Substitutions in a nanobody designed against a Mycolicibacterium acyltransferase

The target is an acyltransferase from Mycolicibacterium.

Target sequence: MRWILMRVRVKDMQAPPFWIGQGFQLHVGPNAKLRGCNHLFIDRYNDWRIEGELIVGDNVRFAPKATLSVHSKVVLGDNSQFAECVSIHDNTHLGAENDVPFHFRPRDAAPIIVGQNVWVGAKATILMGVTIGDNVVVAANAVVTKDIPPGVIVGGVPARIIGKTVKEADPTAG

Starting nanobody sequence: QVQLVESGGGLVQAGGSLRLSCAASGSDSEPYLMGWYRQAPGKQRELVAAIFNKGSIHYADSVKGRFTLSRDNAKNTVYLQMNSLKPEDTAVYYCNVYDVKSYWGQGTQVTVSS

The two are predicted to dock like this:
Amino acid sequence: MRWILMRVRVKDMQAPPFWIGQGFQLHVGPNAKLRGCNHLFIDRYNDWRIEGELIVGDNVRFAPKATLSVHSKVVLGDNSQFAECVSIHDNTHLGAENDVPFHFRPRDAAPIIVGQNVWVGAKATILMGVTIGDNVVVAANAVVTKDIPPGVIVGGVPARIIGKTVKEADPTAG
Amino acid sequence: QVQLVESGGGLVQAGGSLRLSCAASGSDSEPYLMGWYRQAPGKQRELVAAIFNKGSIHYADSVKGRFTLSRDNAKNTVYLQMNSLKPEDTAVYYCNVYDVKSYWGQGTQVTVSS
């Protein structure tokens, strides 16, 4: 069972997953480091390949068919949600060897850091080296290629700021 | 556990300057994101400026050209230089650090009088 493998490899899990869906494909490399994953929700047909470090916060949710590829480091903050068919890949085959077909080039990787309470819309892609701040919404089909400050909505290819998630404070705030 | 020590707030006349600082301690690793938020009475807490661990900086539109964020990585300290202050900059300013979890300072009052 895929969730049994996950429990054995996540050394500091303190709360079991709420759900591990049908057809979850999980590969965990021999040097991978997995942490957190408390109250995790993974819907059907997720495909995860973990060769590097993965830290998943509390109450993180993945809708069906999300793809996660970790060769360097991926951090997913508390209460973040990833909609259907989201792609998170901290690596690429774009190495500096110009005369070599892409498949044979060395794999480059750079960390992806996702903050707390982030909503990543369906079919969005997060590329290597990106930091996304807290309370961000990534619109459906967006491709995130650059760091995203907290509290914004981004969309498009490449993703750009199109709004704010923070509203004017009510009288009871702070 | 990360602890944040804020300083530099106070009362200043419009057009004046203040410099806020926030030192993060209790972690061996560099935070992923550091910055400042502010909250005026009756308003929601808003981002003022943030610095990513690779060095890129984001400013809110309302402070661009007037505020400068900088970081001393050796001390895990972030500085907000606030120039050309306006009465609408009056708020409690909070340091924020993201290192797997978000940590918040206690807040420091900045008051800009006309």

All structures and effects on binding described here are computed predictions, not measurements.

Round 1 changes Y to N at position 98 in CDR3, numbering each chain sequentially. The tyrosine lies against target I113, V114 and G115 and hydrogen bonds to the V114 backbone. The prediction in summary: a large setback. The variant cannot be placed reliably on the target, perhaps because a small polar residue covers this nonpolar patch poorly. The starting design remains the template, the best design so far.

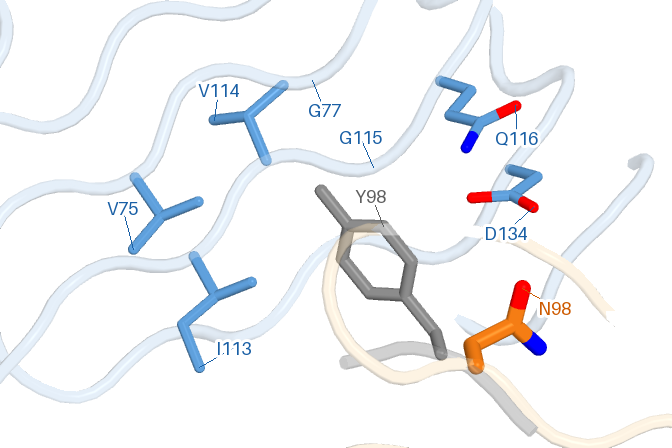
Y to N at position 98, with the old side chain gray, the new one orange and target residues, including I113, V114 and G115, blue. Throughout, dashed lines are the polar contacts of just the one model drawn; the text counts only contacts that most of the models share.

Round 2 changes S to N at position 56 in CDR2, where serine hydrogen bonds to target D147. As modelled, this variant probably binds more strongly, and it becomes the template. Asparagine bonds to the same partner, and its longer side chain may reach the carboxylate more comfortably.

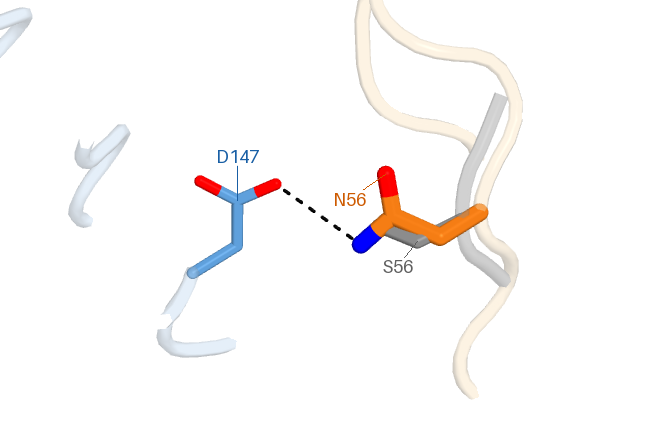
S to N at position 56, beside target D147.

Round 3 combines Y to F at position 32, L to A at 33, H to F at 58 and S to R at 102. Binder Y32 hydrogen bonds to target K73 and touches V75 and I113. The other three meet target P150, P149 and D134, respectively. We'd expect binding to be much weaker than the template's. No dependable binding arrangement emerges. Lost hydroxyls or lost packing could be responsible, but the effects cannot be separated.

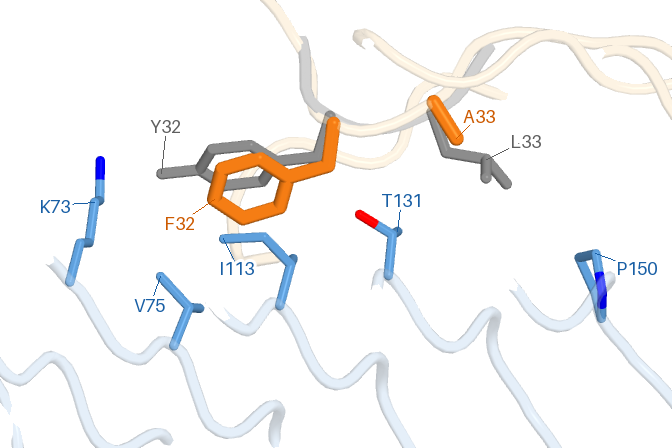
Y to F at position 32 and L to A at 33, near target K73, I113 and P150.

Round 4 changes Y to L at position 98, replacing the ring that spans target I113 to G115. The computed verdict is an improvement, and leucine is carried forward. It keeps only the target G115 contact, and some packing elsewhere disappears, so the contacts do not explain the gain. The contrast with asparagine suggests that nonpolar bulk matters more here than the backbone hydrogen bond.

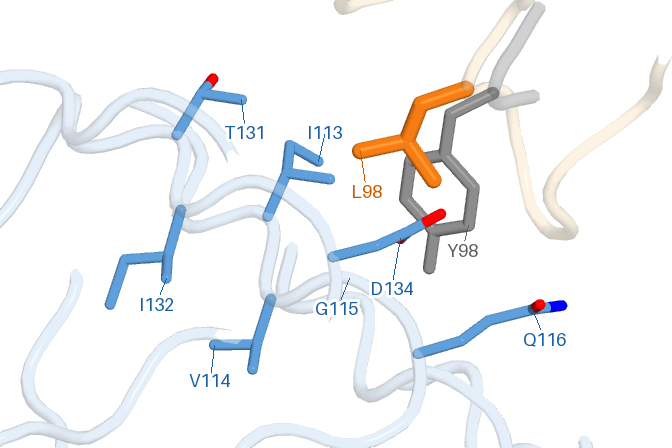
Y to L at position 98, near target I113, V114 and G115.

Round 5 combines S to I at position 29, N to S at 56, H to F at 58 and D to T at 99. Binder S29 has no lasting partner, N56 bonds to target D147, H58 rests on target P149, and D99 grazes target I113. The model suggests that this variant probably binds less strongly. Binder F58 still meets target P149, and binder E30 gains a salt bridge to target K73, but serine only brushes target D147. That lost hydrogen bond may contribute, though it is not tested alone here.

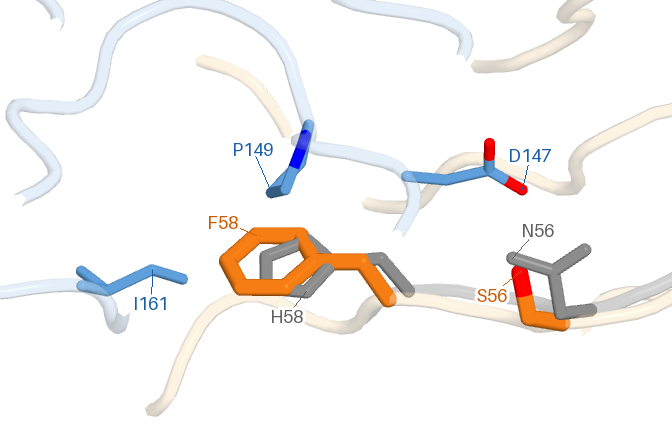
H to F at position 58 and N to S at 56, near target D147, P149 and I161.

Round 6 combines S to G at position 29, L to I at 33, N to K at 53 and D to T at 99. Of the old residues, only L33 in CDR1 has a firm contact, with target P150. We'd expect stronger binding than the template's, and all four substitutions are kept. Binder I33 now meets target T131, F52 reaches target P149, and V100 moves from target I55 to V75, while polar links to target K73 and D78 disappear. Better packing may outweigh those losses, but no single substitution can be credited.

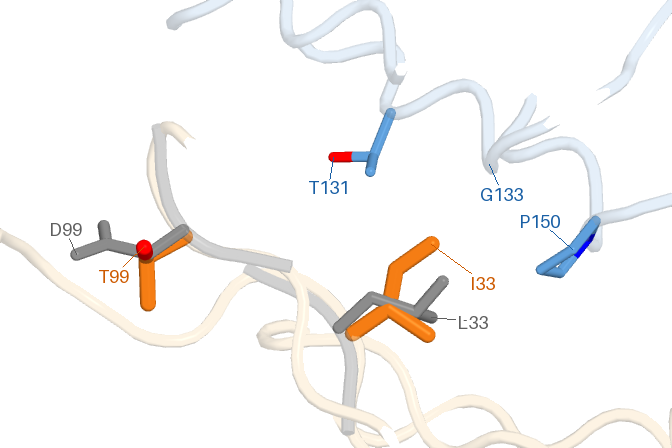
L to I at position 33 and D to T at 99, with target T131, G133 and P150.

Round 7 changes P to I at position 31, a CDR1 site without consistent target contact. In summary, the change is predicted to be neutral, so the template stands. Isoleucine finds no partner either, and binder Y32 regains its hydrogen bond to target K73 without apparent benefit.

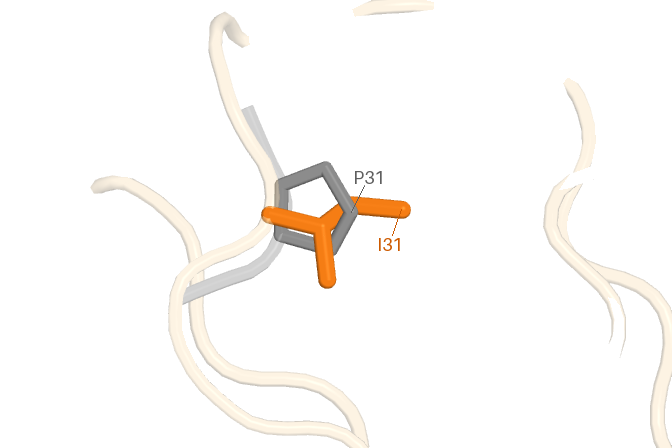
P to I at position 31, with no target residue close enough to draw.

Round 8 changes S to T at position 102 in CDR3, where serine hydrogen bonds to target D134. By prediction, the variant probably binds about as strongly, and serine stays. Threonine adds packing against target Q116 and D134 and preserves the bond, so the shared hydroxyl may be what counts.

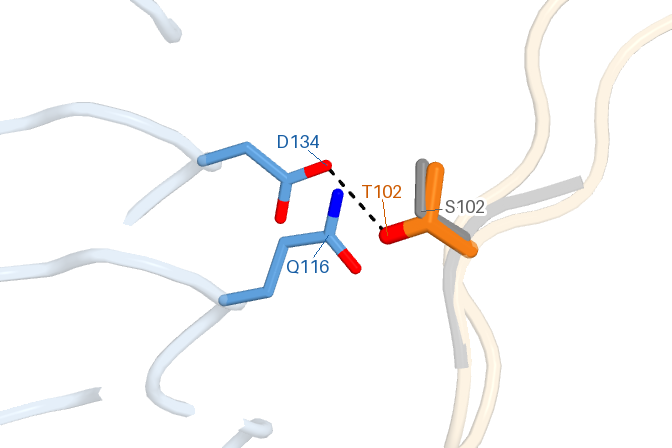
S to T at position 102, beside target Q116 and D134.

Round 9 changes N to S at position 56, the asparagine bonded to target D147. We'd expect binding on par with the template's, and asparagine stays. Serine makes only glancing contact, so the advantage seen in round 2 seems to depend on the surrounding sequence.

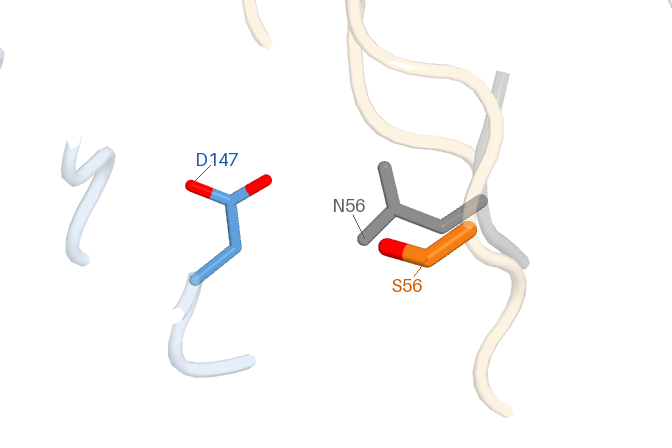
N to S at position 56, beside target D147.

Round 10 changes K to I at position 53 in CDR2, where lysine has no regular target partner. The computed result is neutral, leaving the template unchanged. Isoleucine also stays clear of the target, which probably explains why the charge is dispensable.

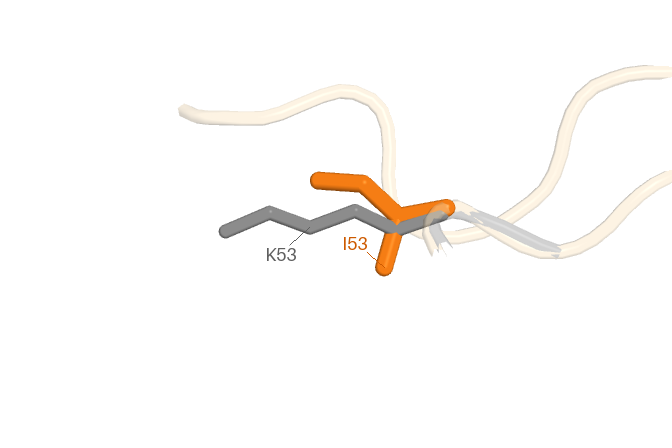
K to I at position 53, with no target residue close enough to draw.

Round 11 combines Y to F at position 32, I to L at 33, F to R at 52 and H to Y at 58. The old residues together cover target I113, T131 and D147 to P149. As modelled, the variant probably binds far less strongly. It has no convincing placement on the target. Putting a charge in place of the well-packed binder F52 is one possible cause among several.

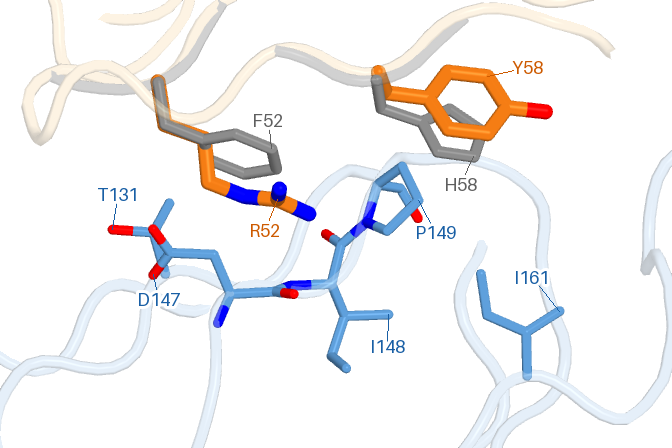
F to R at position 52 and H to Y at 58, near target T131, D147 and P149.

Round 12 changes F to N at position 52 in CDR2, whose ring lies against target T131, D147, I148 and P149. We'd expect much weaker binding than the template's. The modelled complex becomes uncertain, probably because a small amide cannot replace a broad nonpolar face.

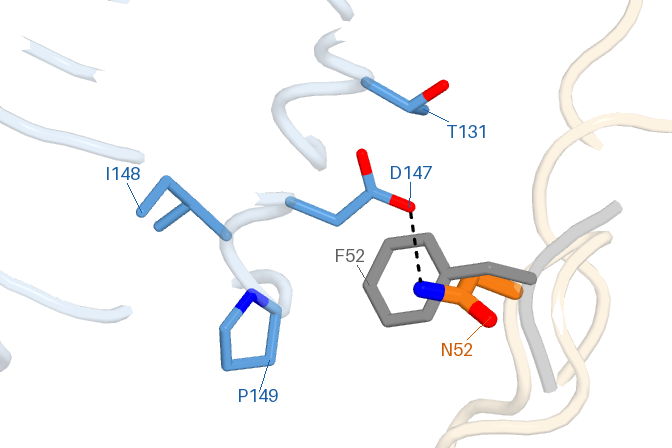
F to N at position 52, near target T131, D147, I148 and P149.

Round 13 restores starting residues: I to L at position 33, N to S at 56, L to Y at 98 and T to D at 99. The outgoing residues touch target T131, D147, G115 and, faintly, I113. The prediction in summary: a large setback. The nanobody shifts, regaining polar links to target K73, D78 and V114 while losing packing on V75. The reverted residues seem to matter as a group, and extra polar bonds do not compensate.

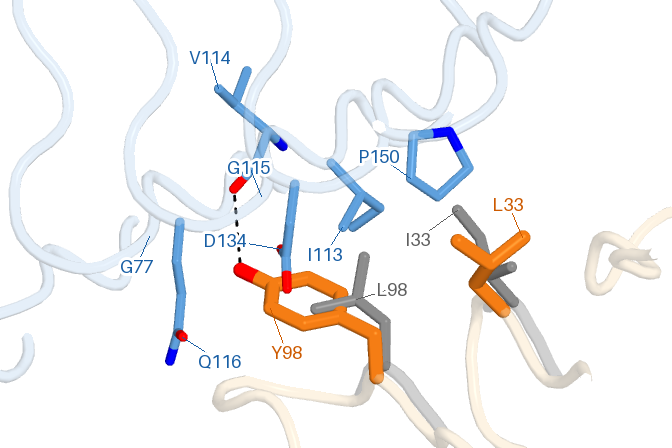
L to Y at position 98 and I to L at 33, near target I113, G115 and P150.

Round 14 changes F to I at position 52, the ring covering target T131 and D147 to P149. The computation says this variant probably binds much less strongly. Isoleucine keeps most partners but misses target I148. Binder Y37 leaves target P150, and binder K53 takes over from K54 in bonding to target G129 and D147. Hydrophobicity alone appears insufficient without the ring's size and shape.

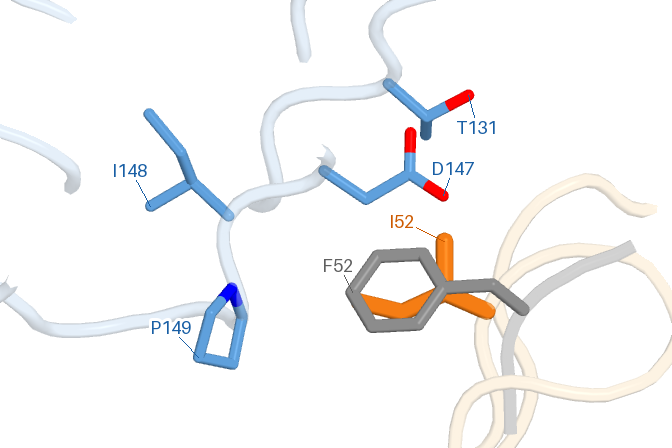
F to I at position 52, near target T131, D147, I148 and P149.

Round 15 changes I to T at position 33, which rests against target T131. We'd expect binding to be far weaker than the template's. No reliable complex is found. Threonine keeps the branching but is smaller and polar, suggesting that the site needs nonpolar volume.

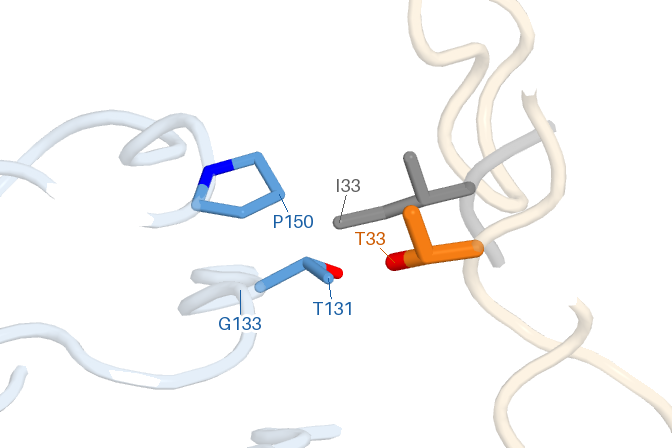
I to T at position 33, near target T131, G133 and P150.

Round 16 changes S to N at position 102, the hydrogen bond partner of target D134. The computed verdict is a large setback. Asparagine keeps the bond and touches target Q116, but binder L98 and V100 lose their packing on target G115 and V75. Accommodating the longer amide may displace CDR3.

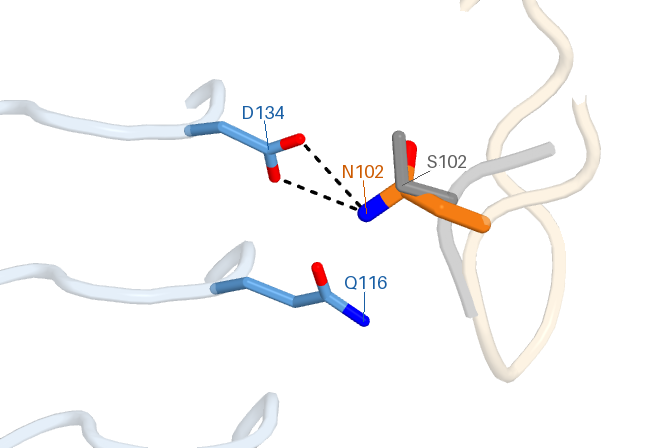
S to N at position 102, beside target Q116 and D134.

Round 17 changes Y to L at position 32 in CDR1, where the ring sits against target I113. By prediction, the variant probably binds far less strongly. Its position on the target is unresolved, perhaps because leucine lacks the ring's reach and flat surface.

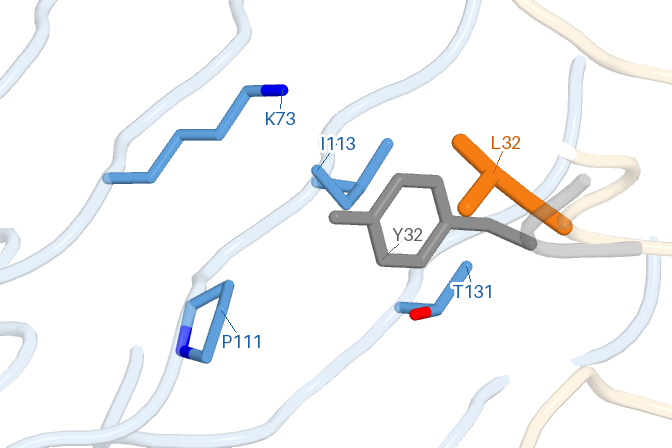
Y to L at position 32, near target K73, P111, I113 and T131.

Round 18 combines F to Y at position 52, K to Y at 54, L to H at 98 and S to L at 102. Binder K54 bonds to the target G129 backbone and forms a salt bridge with D147. The others meet the target around I148, G115 and D134, respectively. We'd expect much weaker binding than the template's. The model offers no trustworthy arrangement, and with packing and polar partners altered together, the cause cannot be singled out.

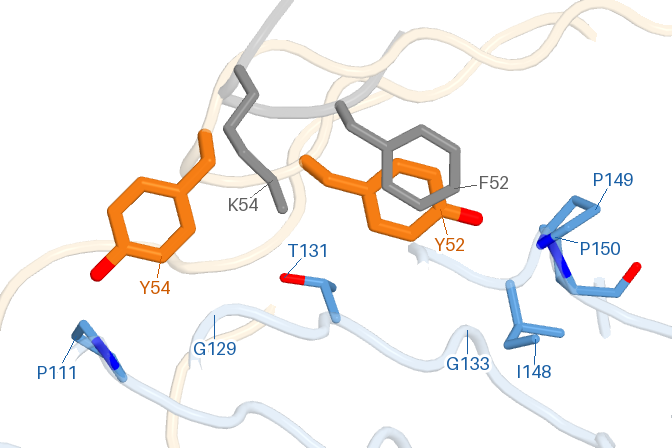
F to Y at position 52 and K to Y at 54, near target G129, T131 and I148.

The best design is the round 6 template, predicted to bind far better than the start, with a confidently modelled interface. It carries S to G at position 29, L to I at 33, N to K at 53, S to N at 56, Y to L at 98 and D to T at 99.

Final nanobody sequence: QVQLVESGGGLVQAGGSLRLSCAASGSDGEPYIMGWYRQAPGKQRELVAAIFKKGNIHYADSVKGRFTLSRDNAKNTVYLQMNSLKPEDTAVYYCNVLTVKSYWGQGTQVTVSS

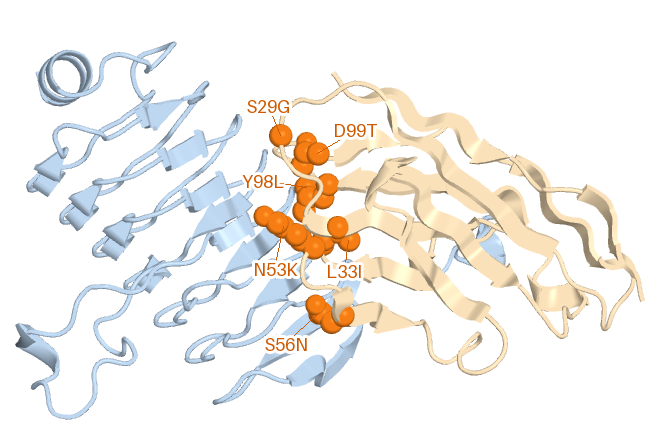
The final complex, with the target pale blue, the binder pale orange and side chains that differ from the start as orange spheres.

Against this target, the predictions favor closely fitted nonpolar side chains: phenylalanine at binder position 52 over target T131 and D147 to P149, tyrosine at 32 against target I113, isoleucine at 33 against target T131, and leucine at 98 over target G115. Binder Y37, L47, H58 and V100 add packing, though none is tested alone.

Among polar contacts, they favor a small hydroxyl side chain, serine or threonine, at binder position 102 for target D134. Binder K54 and N56 engage target D147, although serine also serves at 56 in the final setting. Binder positions 31 and 53 lie off the interface and tolerate isoleucine. The predictions argue against small polar residues at 33, 52 or 98, aliphatic replacements for the rings at 32 and 52, and asparagine at 102. An added hydrogen bond or salt bridge is not by itself a reason to expect stronger binding.